Fitting a minibinder to a MaoC-like domain

The site on this MaoC-like domain-containing protein from Pseudonocardiaceae posed a mixed chemical problem. It combined greasy helical surfaces, a strand edge offering backbone hydrogen bonds, and a cluster of arginines, and one small binder had to accommodate them all.

Target sequence: MSADEILPEWALAEVDPEKMKVLALLLADPNPLHFDPAVAPRLGVAERPVNQGPSNMAMLVNLLRAAYPRGRLRRLTVQLRGSVVAGQSVRATGRVTGRERQGATETVRCEVALEVDGGRLVLSGEAEVEVPVVASG

Starting binder sequence: SVYISLSYLRNRVGEDDPISRFLAILRAFSRAWREAEDDADDEDDDGGSFTIENDDDDDDDALEILIFLLLLS

Computed backbone of the complex, before any changes:
């Protein structure tokens, strides 16, 4: 219970299909599922383009960077639970599950999750963030 | 399950130009992610898993990748 610290939530009101087109070019990922609006409906998997997985993972990194701006992300492990579709809202949440001090730094362990509309899980996992310990003087 | 060490990628990418090097690392992330998605489709794997690890204090490239991904989200 002493590790019940909740991280500030990170949210995005609407996943932008135009940014998804830019990301497809940068990633050199030609799968039209990510940018051609006819493809996902034709396959019966969604009504709009499906967001790239690396972008979903970046939302968890946003959460952790906002919570620990001077921290270094040492490890992030996620389970792939579902997809994000263009136009959906997303929420990244986290909670501290443990802390371990190593001299001038502290390793903070967090459980993290990314959810879309209505709470459907997209990613779930655990992070380790190394944070400098600053003595108040 | 798929695992990426950021320090390992930094040492394996052969590009000299910083922008080209960054894109090569980003594209390696994308390819590794697709492997994790393929694992998730396998009924023997519980949803697939993807791990990144930064075990090195020299993390300029890792920070650049994370910052770039932040800009796209």
């Amino acid at each position: 219970m002493s590790a019940d610290e909740i991280l500030p939530e990170w949210a995005l009101a609407e996943v932008d299909p135009e940014k998804m087109k830019v990301l497809a070019l940068l990633l050199a990922d030609p799968n039209p599922l990510h940018f051609d609006p006819a493809v996902a409906p034709r396959l019966g998997v969604a009504e709009r383009p499906v967001n790239q997985g690396p972008s979903n993972m970046a939302m968890l990194v946003n959460l952790l960077r906002a919570a620990y701006p001077r921290g270094r992300l040492r490890r992030l492990t996620v389970q792939l639970r579902g997809s994000v579709v263009a136009g959906q809202s997303v929420r990244a949440t986290g909670r501290v599950t443990g802390r371990e001090r190593q001299g001038a730094t502290e390793t903070v362990r967090c459980e993290v999750a990314l959810e879309v509309d209505g709470g459907r899980l997209v990613l779930s996992g655990e992070a380790e963030v190394e944070v400098p310990v600053v003595a108040s003087g | 399950s798929v695992y990426i060490s950021l320090s390992y990628l930094r040492n394996r990418v052969g590009e000299d130009d910083p922008i080209s090097r960054f894109l090569a690392i980003l594209r390696a992330f994308s390819r590794a992610w697709r492997e994790a998605e393929d694992d998730a489709d396998d009924e023997d794997d519980d949803g697939g898993s993807f791990t990144i690890e930064n075990d090195d204090d020299d993390d300029d490239d890792a920070l650049e990748i994370l910052i770039f991904l932040l800009l796209l989200s």

The binder initially laid its second and third helices against the target, paired its second strand with the exposed edge, and ran an acidic loop past target R72 and R74. All structures and binding effects described here came from calculation rather than experiment. Edits always refer to the binder, and each variant was built on, and compared with, the best design so far.

The first variant combined I52V, N54D and I67F. I52 had packed against target M57 and L76, N54 had hydrogen-bonded to target R74, and I67 had made no steady contact. The variant came out ahead in the prediction, and all three edits were kept. V52 retained only its backbone pairing, but D54 added salt bridges to target R72 and R74, and F67 settled onto target M57, A58 and V61. Either charge pairing or the new hydrophobic cover could explain the gain.

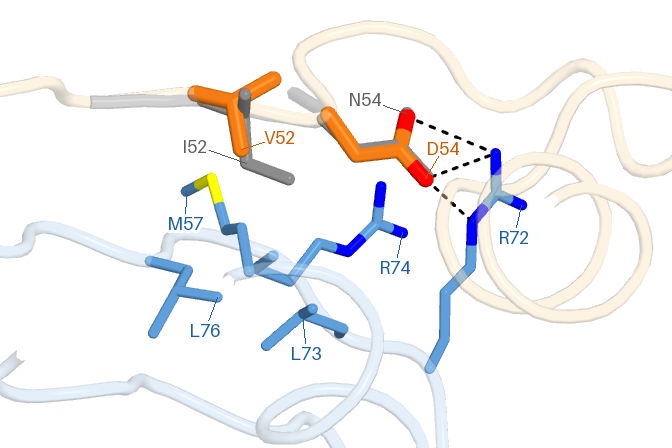
N54D and I52V near target M57, R72, R74 and L76, with old side chains gray, new ones orange and target residues blue. In every panel, a dashed line is a polar contact in that particular model; a bond that most other predictions lack is treated as absent in the text.

S49T changed a strand serine that had grazed target V78, Q79 and L80. Predicted binding was essentially unchanged, and the edit was set aside. Threonine generally suits strands, but here it only brushed target T77, V78 and Q79.

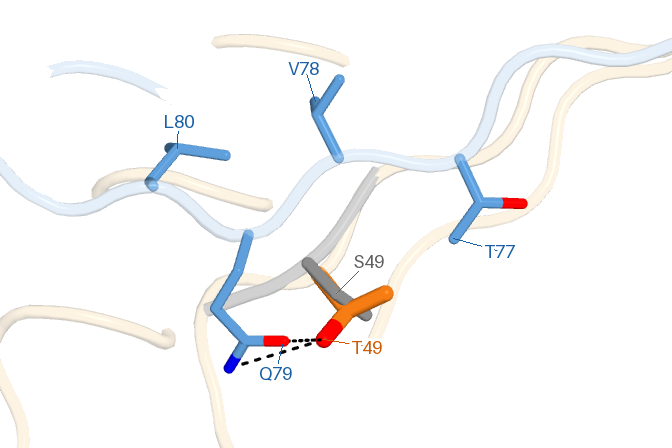
S49T beside target T77, V78, Q79 and L80.

F29I replaced a ring in the second helix that had rested on target P54 and M57. This variant was predicted to bind better and became the best design so far. I29 made no steady target contact, so the contacts did not explain the improvement. Possibly the smaller residue eased crowding near binder F67, which also touched target M57.

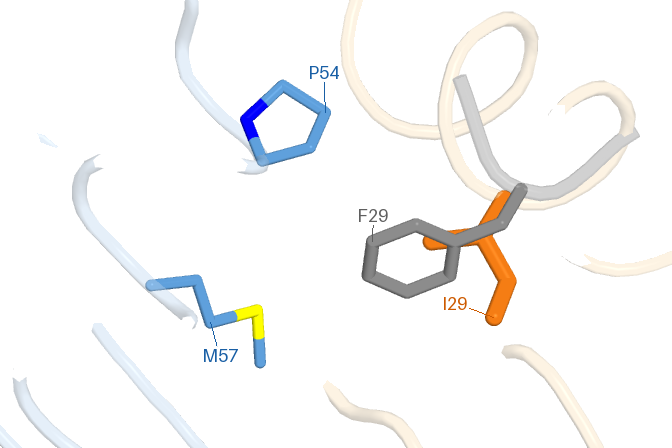
F29I near target P54 and M57.

S49T was tried again, with I65D and S73V. Binder S49 had skimmed the target strand, I65 had no steady partner, and the terminal S73 had lightly touched target K19 and V22. Together the edits were predicted to stabilize the complex, and they were carried forward. T49 now hydrogen-bonded to target Q79, D65 grazed target R65, and V73 packed against target V22, L23 and L26. Covering that greasy patch was a plausible source of the gain, though the valine was not tested alone.

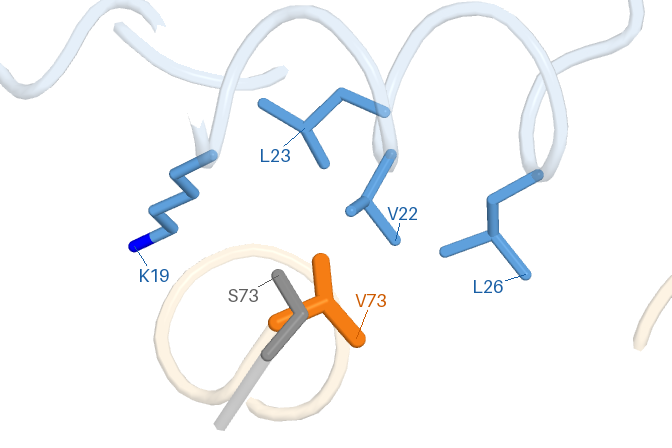
S73V beside target K19, V22, L23 and L26.

Next came L26P, F68M and L71V. Binder L26 had leaned on target L27 and F68 on target R65, while L71 had packed against target A58 and N62 and made a backbone hydrogen bond to target K19. The combination fell behind in the prediction and was dropped. M68 found target L26 and L27, but P26 and V71 were left with glancing contacts. Proline may have disturbed the second helix, where neighboring R27 lost a hydrogen bond, and valine may have been too short.

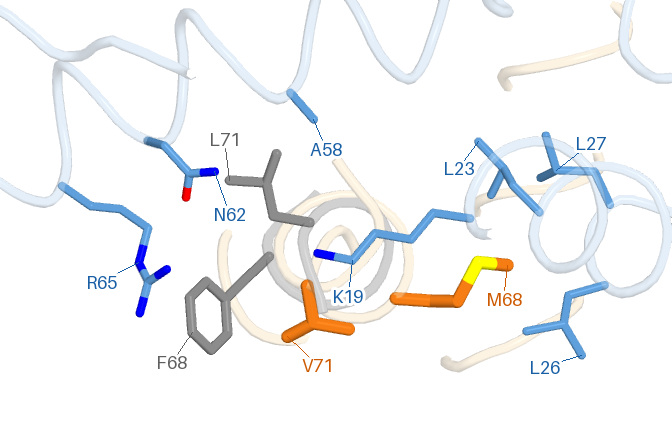
L71V and F68M among target K19, L26, L27, A58, N62 and R65.

E64A cut back a third-helix glutamate that had lain against target R65, R72 and L73 and hydrogen-bonded to the backbone of the last. The modelled binding got worse, so the glutamate stayed. Alanine only grazed target V61 and R65, and binder F67 lost touch with target P54. The position apparently needed more reach than a methyl group provides.

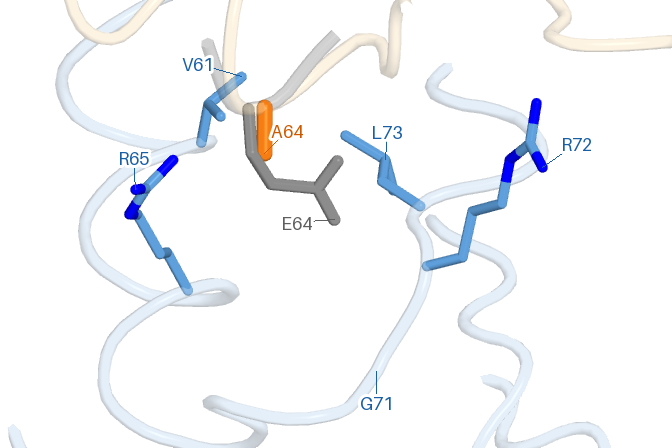
E64A near target V61, R65, R72 and L73.

Another variant brought together R10E, D65K and L70Q. R10 had sat near the like charge of target R72, D65 had brushed target R65, and L70 had nestled among target L23, L27, P54 and A58. It was predicted to bind worse and was not kept. The binder shifted, E10 found no steady partner, and K65 brought a new positive charge near target R72. Q70 turned to target N62 and R65, probably because an amide was poorly suited to the leucine's hydrophobic pocket.

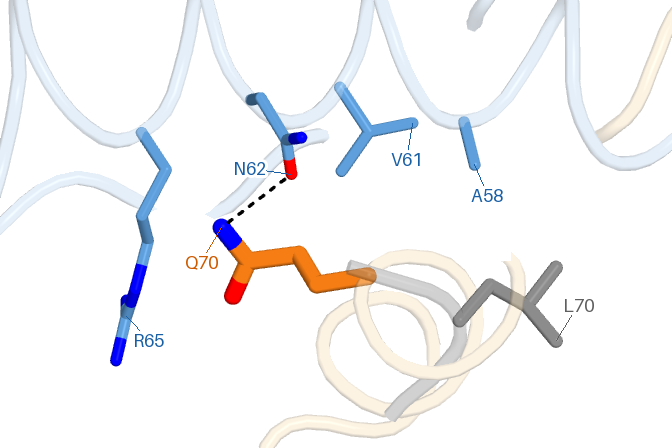
L70Q near target A58, V61, N62 and R65, with the old binder superposed on the new pose.

D56E, L70F and V73Q were then made together. D56 had bonded to target R74 through its backbone, L70 had occupied its pocket, and V73 had covered target V22, L23 and L26. The prediction put this variant behind, and it was discarded. E56 kept the backbone bond. F70 touched target L27, P54, S55 and A58 but no longer L23, and Q73 merely grazed target K19. Uncovering the leucine-rich patch was the likeliest cost.

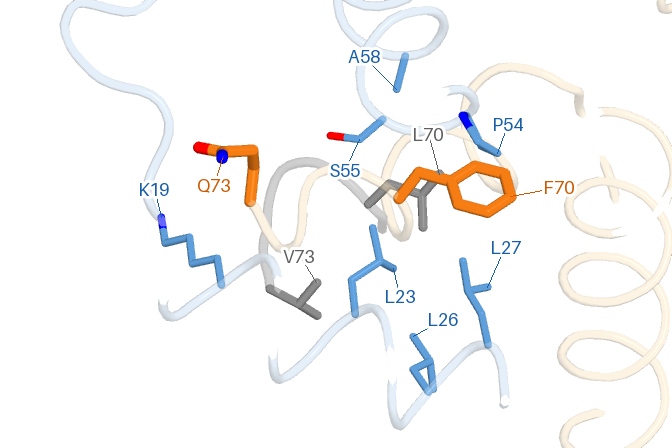
L70F and V73Q among target K19, L23, L26, L27, P54 and A58.

F68D put an acid where a ring had lain against target R65. It made no appreciable difference to predicted binding and was not adopted. D68 still packed against that arginine and added a salt bridge, so the ion pair perhaps just compensated for the lost ring.

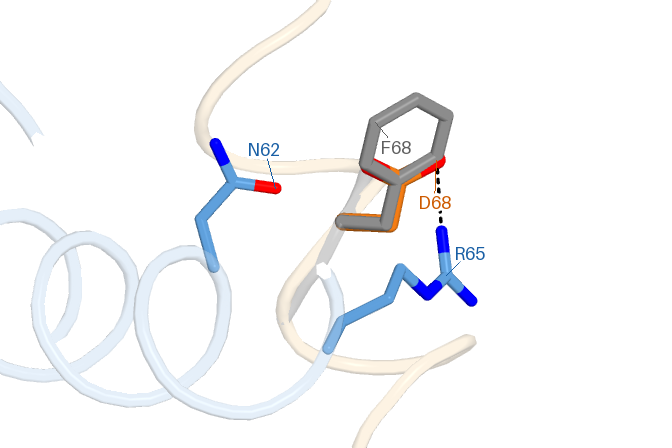
F68D beside target N62 and R65.

E64F exchanged the glutamate lying on target R65, R72 and L73 for an aromatic residue. The two designs came out about level in the prediction, and E64 remained. F64 spread over target V61, L64, R65, G71 and L73. Set beside the alanine result, this suggested that broad packing could stand in for the glutamate's polar contacts.

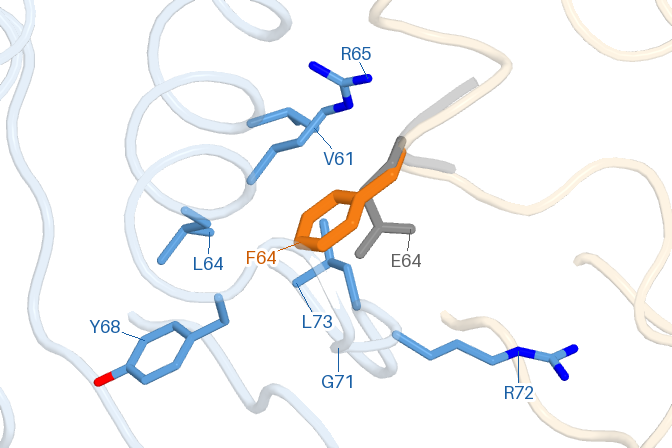
E64F among target V61, L64, R65, G71 and L73.

L70I altered the branching of the residue seated among target L23, L27, P54 and A58. Computed binding held steady, and leucine was retained. Isoleucine kept all those packing partners and also reached target S55, so the pocket seemed to accept either aliphatic shape.

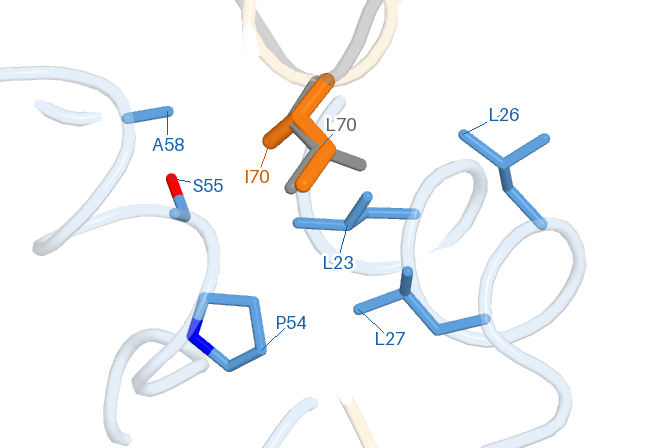
L70I among target L23, L27, P54, S55 and A58.

F50L, T51N and E53Q all fell on the pairing strand. F50 had packed against target M57, T51 had touched target R75 and T77, and E53 had formed a salt bridge with target R75. The set was predicted to destabilize the complex and was left behind. L50 kept its contacts and N51 still bonded to target T77, but Q53 only skimmed the arginines, and binder D54 lost its bridge to target R74. Weaker charge pairing, or asparagine's lower strand propensity, may have been responsible.

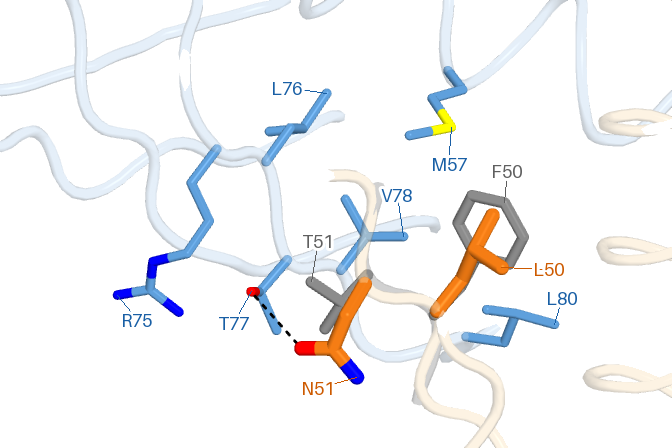
F50L and T51N along target M57, R75, T77 and V78.

The next variant carried F50Y, L63W and F67V. F50 had touched target M57, L63 had touched target L73, and F67 had covered target P54, M57, A58 and V61. It came out far behind in the prediction and was rejected. The binder moved, with W63 spreading over target V61, L64, R65, G71 and L73, and Y50 trading target M57 for L80. V67 lost all steady contact, and binder W33 came away from target V78 and L123. The tryptophan's new contacts apparently could not offset a disrupted hydrophobic center.

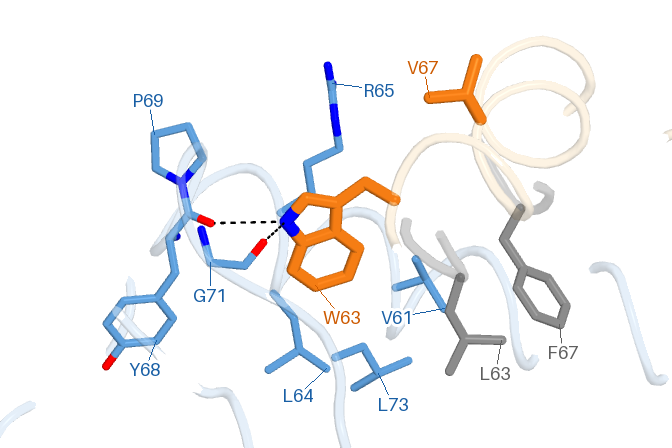
L63W and F67V near target V61, L64, R65, G71 and L73, with the old binder superposed on the new pose.

R27M, L63V and E64R followed. R27 had hydrogen-bonded to the backbone of target L25 and L26, L63 had rested on target L73, and E64 had lain along target R65, R72 and L73. Binding was predicted to be much worse, and none of the edits survived. V63 kept its contact, but M27 touched only target A28. R64 bonded to the backbone of target P69 and G71 while placing its charge beside target R65. Repulsion there and the loss of R27's hydrogen bonds probably both hurt.

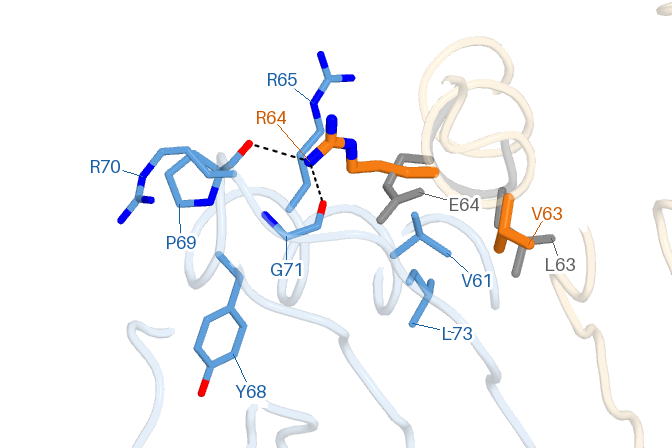
E64R and L63V near target V61, R65, P69, G71 and L73.

S30Y, T49F and E64L replaced a serine resting on target L27, the threonine bonded to target Q79, and the same glutamate by target R65 and L73. The prediction placed the result behind the best design so far, which stood. Y30 reached target H34, Q52 and P54, but the binder shifted and its R27 lost contacts. F49 packed on target Q79 without a hydrogen bond, and L64 hardly touched target L73. The bulky tyrosine may have displaced the second helix.

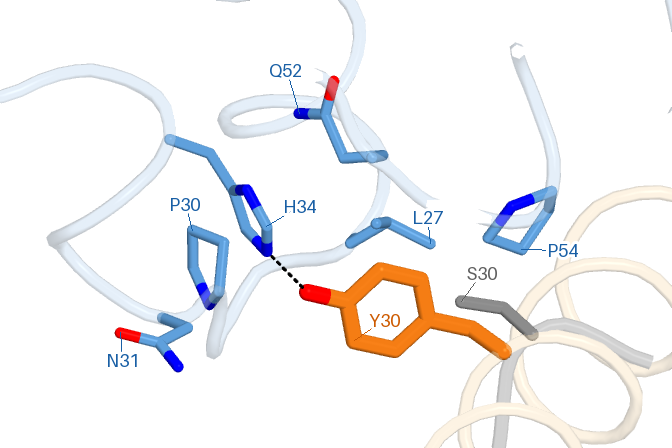
S30Y among target L27, H34, Q52 and P54.

E64A was then paired with R34K and L71M. Besides the glutamate's contacts, this involved R34's salt bridge to target D29 and L71's packing on target A58 and N62. The variant was predicted to bind worse and was dropped. K34 kept the bridge and M71 added target W10 and M59, while A64 touched only target R65. Since E64A had been unfavorable alone, it may have accounted for the decline.

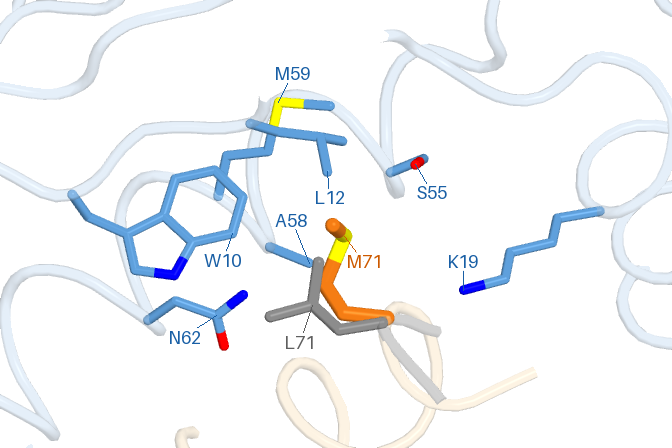
L71M among target W10, A58, M59 and N62.

L71I changed only the leucine that had touched target K19, A58 and N62. The predicted stability of the complex stayed about the same, and the edit was not taken up. I71 extended its packing to target W10 and M59 but lost the backbone bond to target K19, plausibly an even trade.

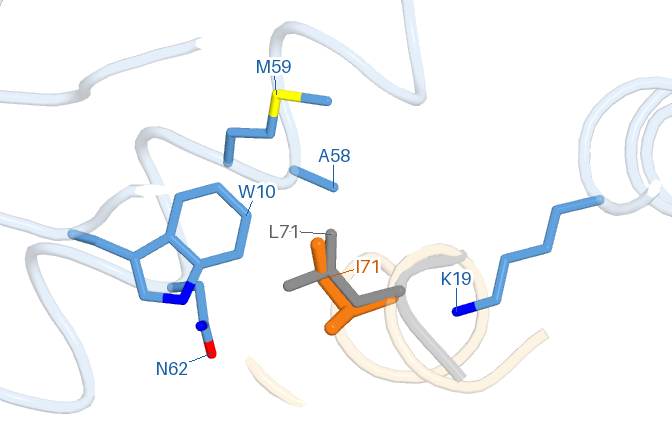
L71I among target W10, K19, A58, M59 and N62.

The best design overall was the fourth variant, carrying F29I, S49T, I52V, N54D, I65D, I67F and S73V. It was predicted to bind far better than the starting design, with a confidently modelled interface.

Final binder sequence: SVYISLSYLRNRVGEDDPISRFLAILRAISRAWREAEDDADDEDDDGGTFTVEDDDDDDDDALEDLFFLLLLV

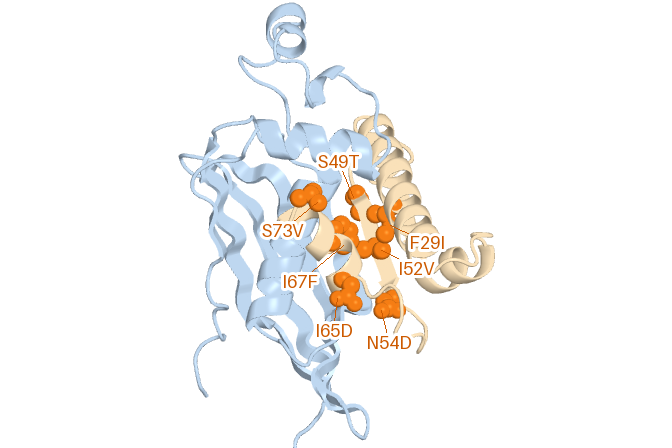
The final complex, with the target pale blue, the binder pale orange and side chains that differ from the start as orange spheres.

The predictions favored a hydrophobic center, with binder W33, F50 and F67 gathered around target M57, leucine or isoleucine at binder position 70, and valine at 73 over target V22, L23 and L26. Around it they favored an intact pairing strand, acids at binder positions 53, 54, 57 and 59 facing target R72, R74 and R75, and R27 bonded to the target backbone. Several of these preferences rested on combined edits or modelled contacts alone. Single edits showed that binder position 29 did better with isoleucine than phenylalanine, 64 accepted glutamate or phenylalanine, 68 phenylalanine or aspartate, and 71 leucine or isoleucine.

The clearest thing to avoid was alanine at binder position 64. Less directly, the predictions argued against added positive charge near the target's arginines, polar residues at 70 and 73, a small residue at 67, and proline or extra bulk along the second helix's contact face.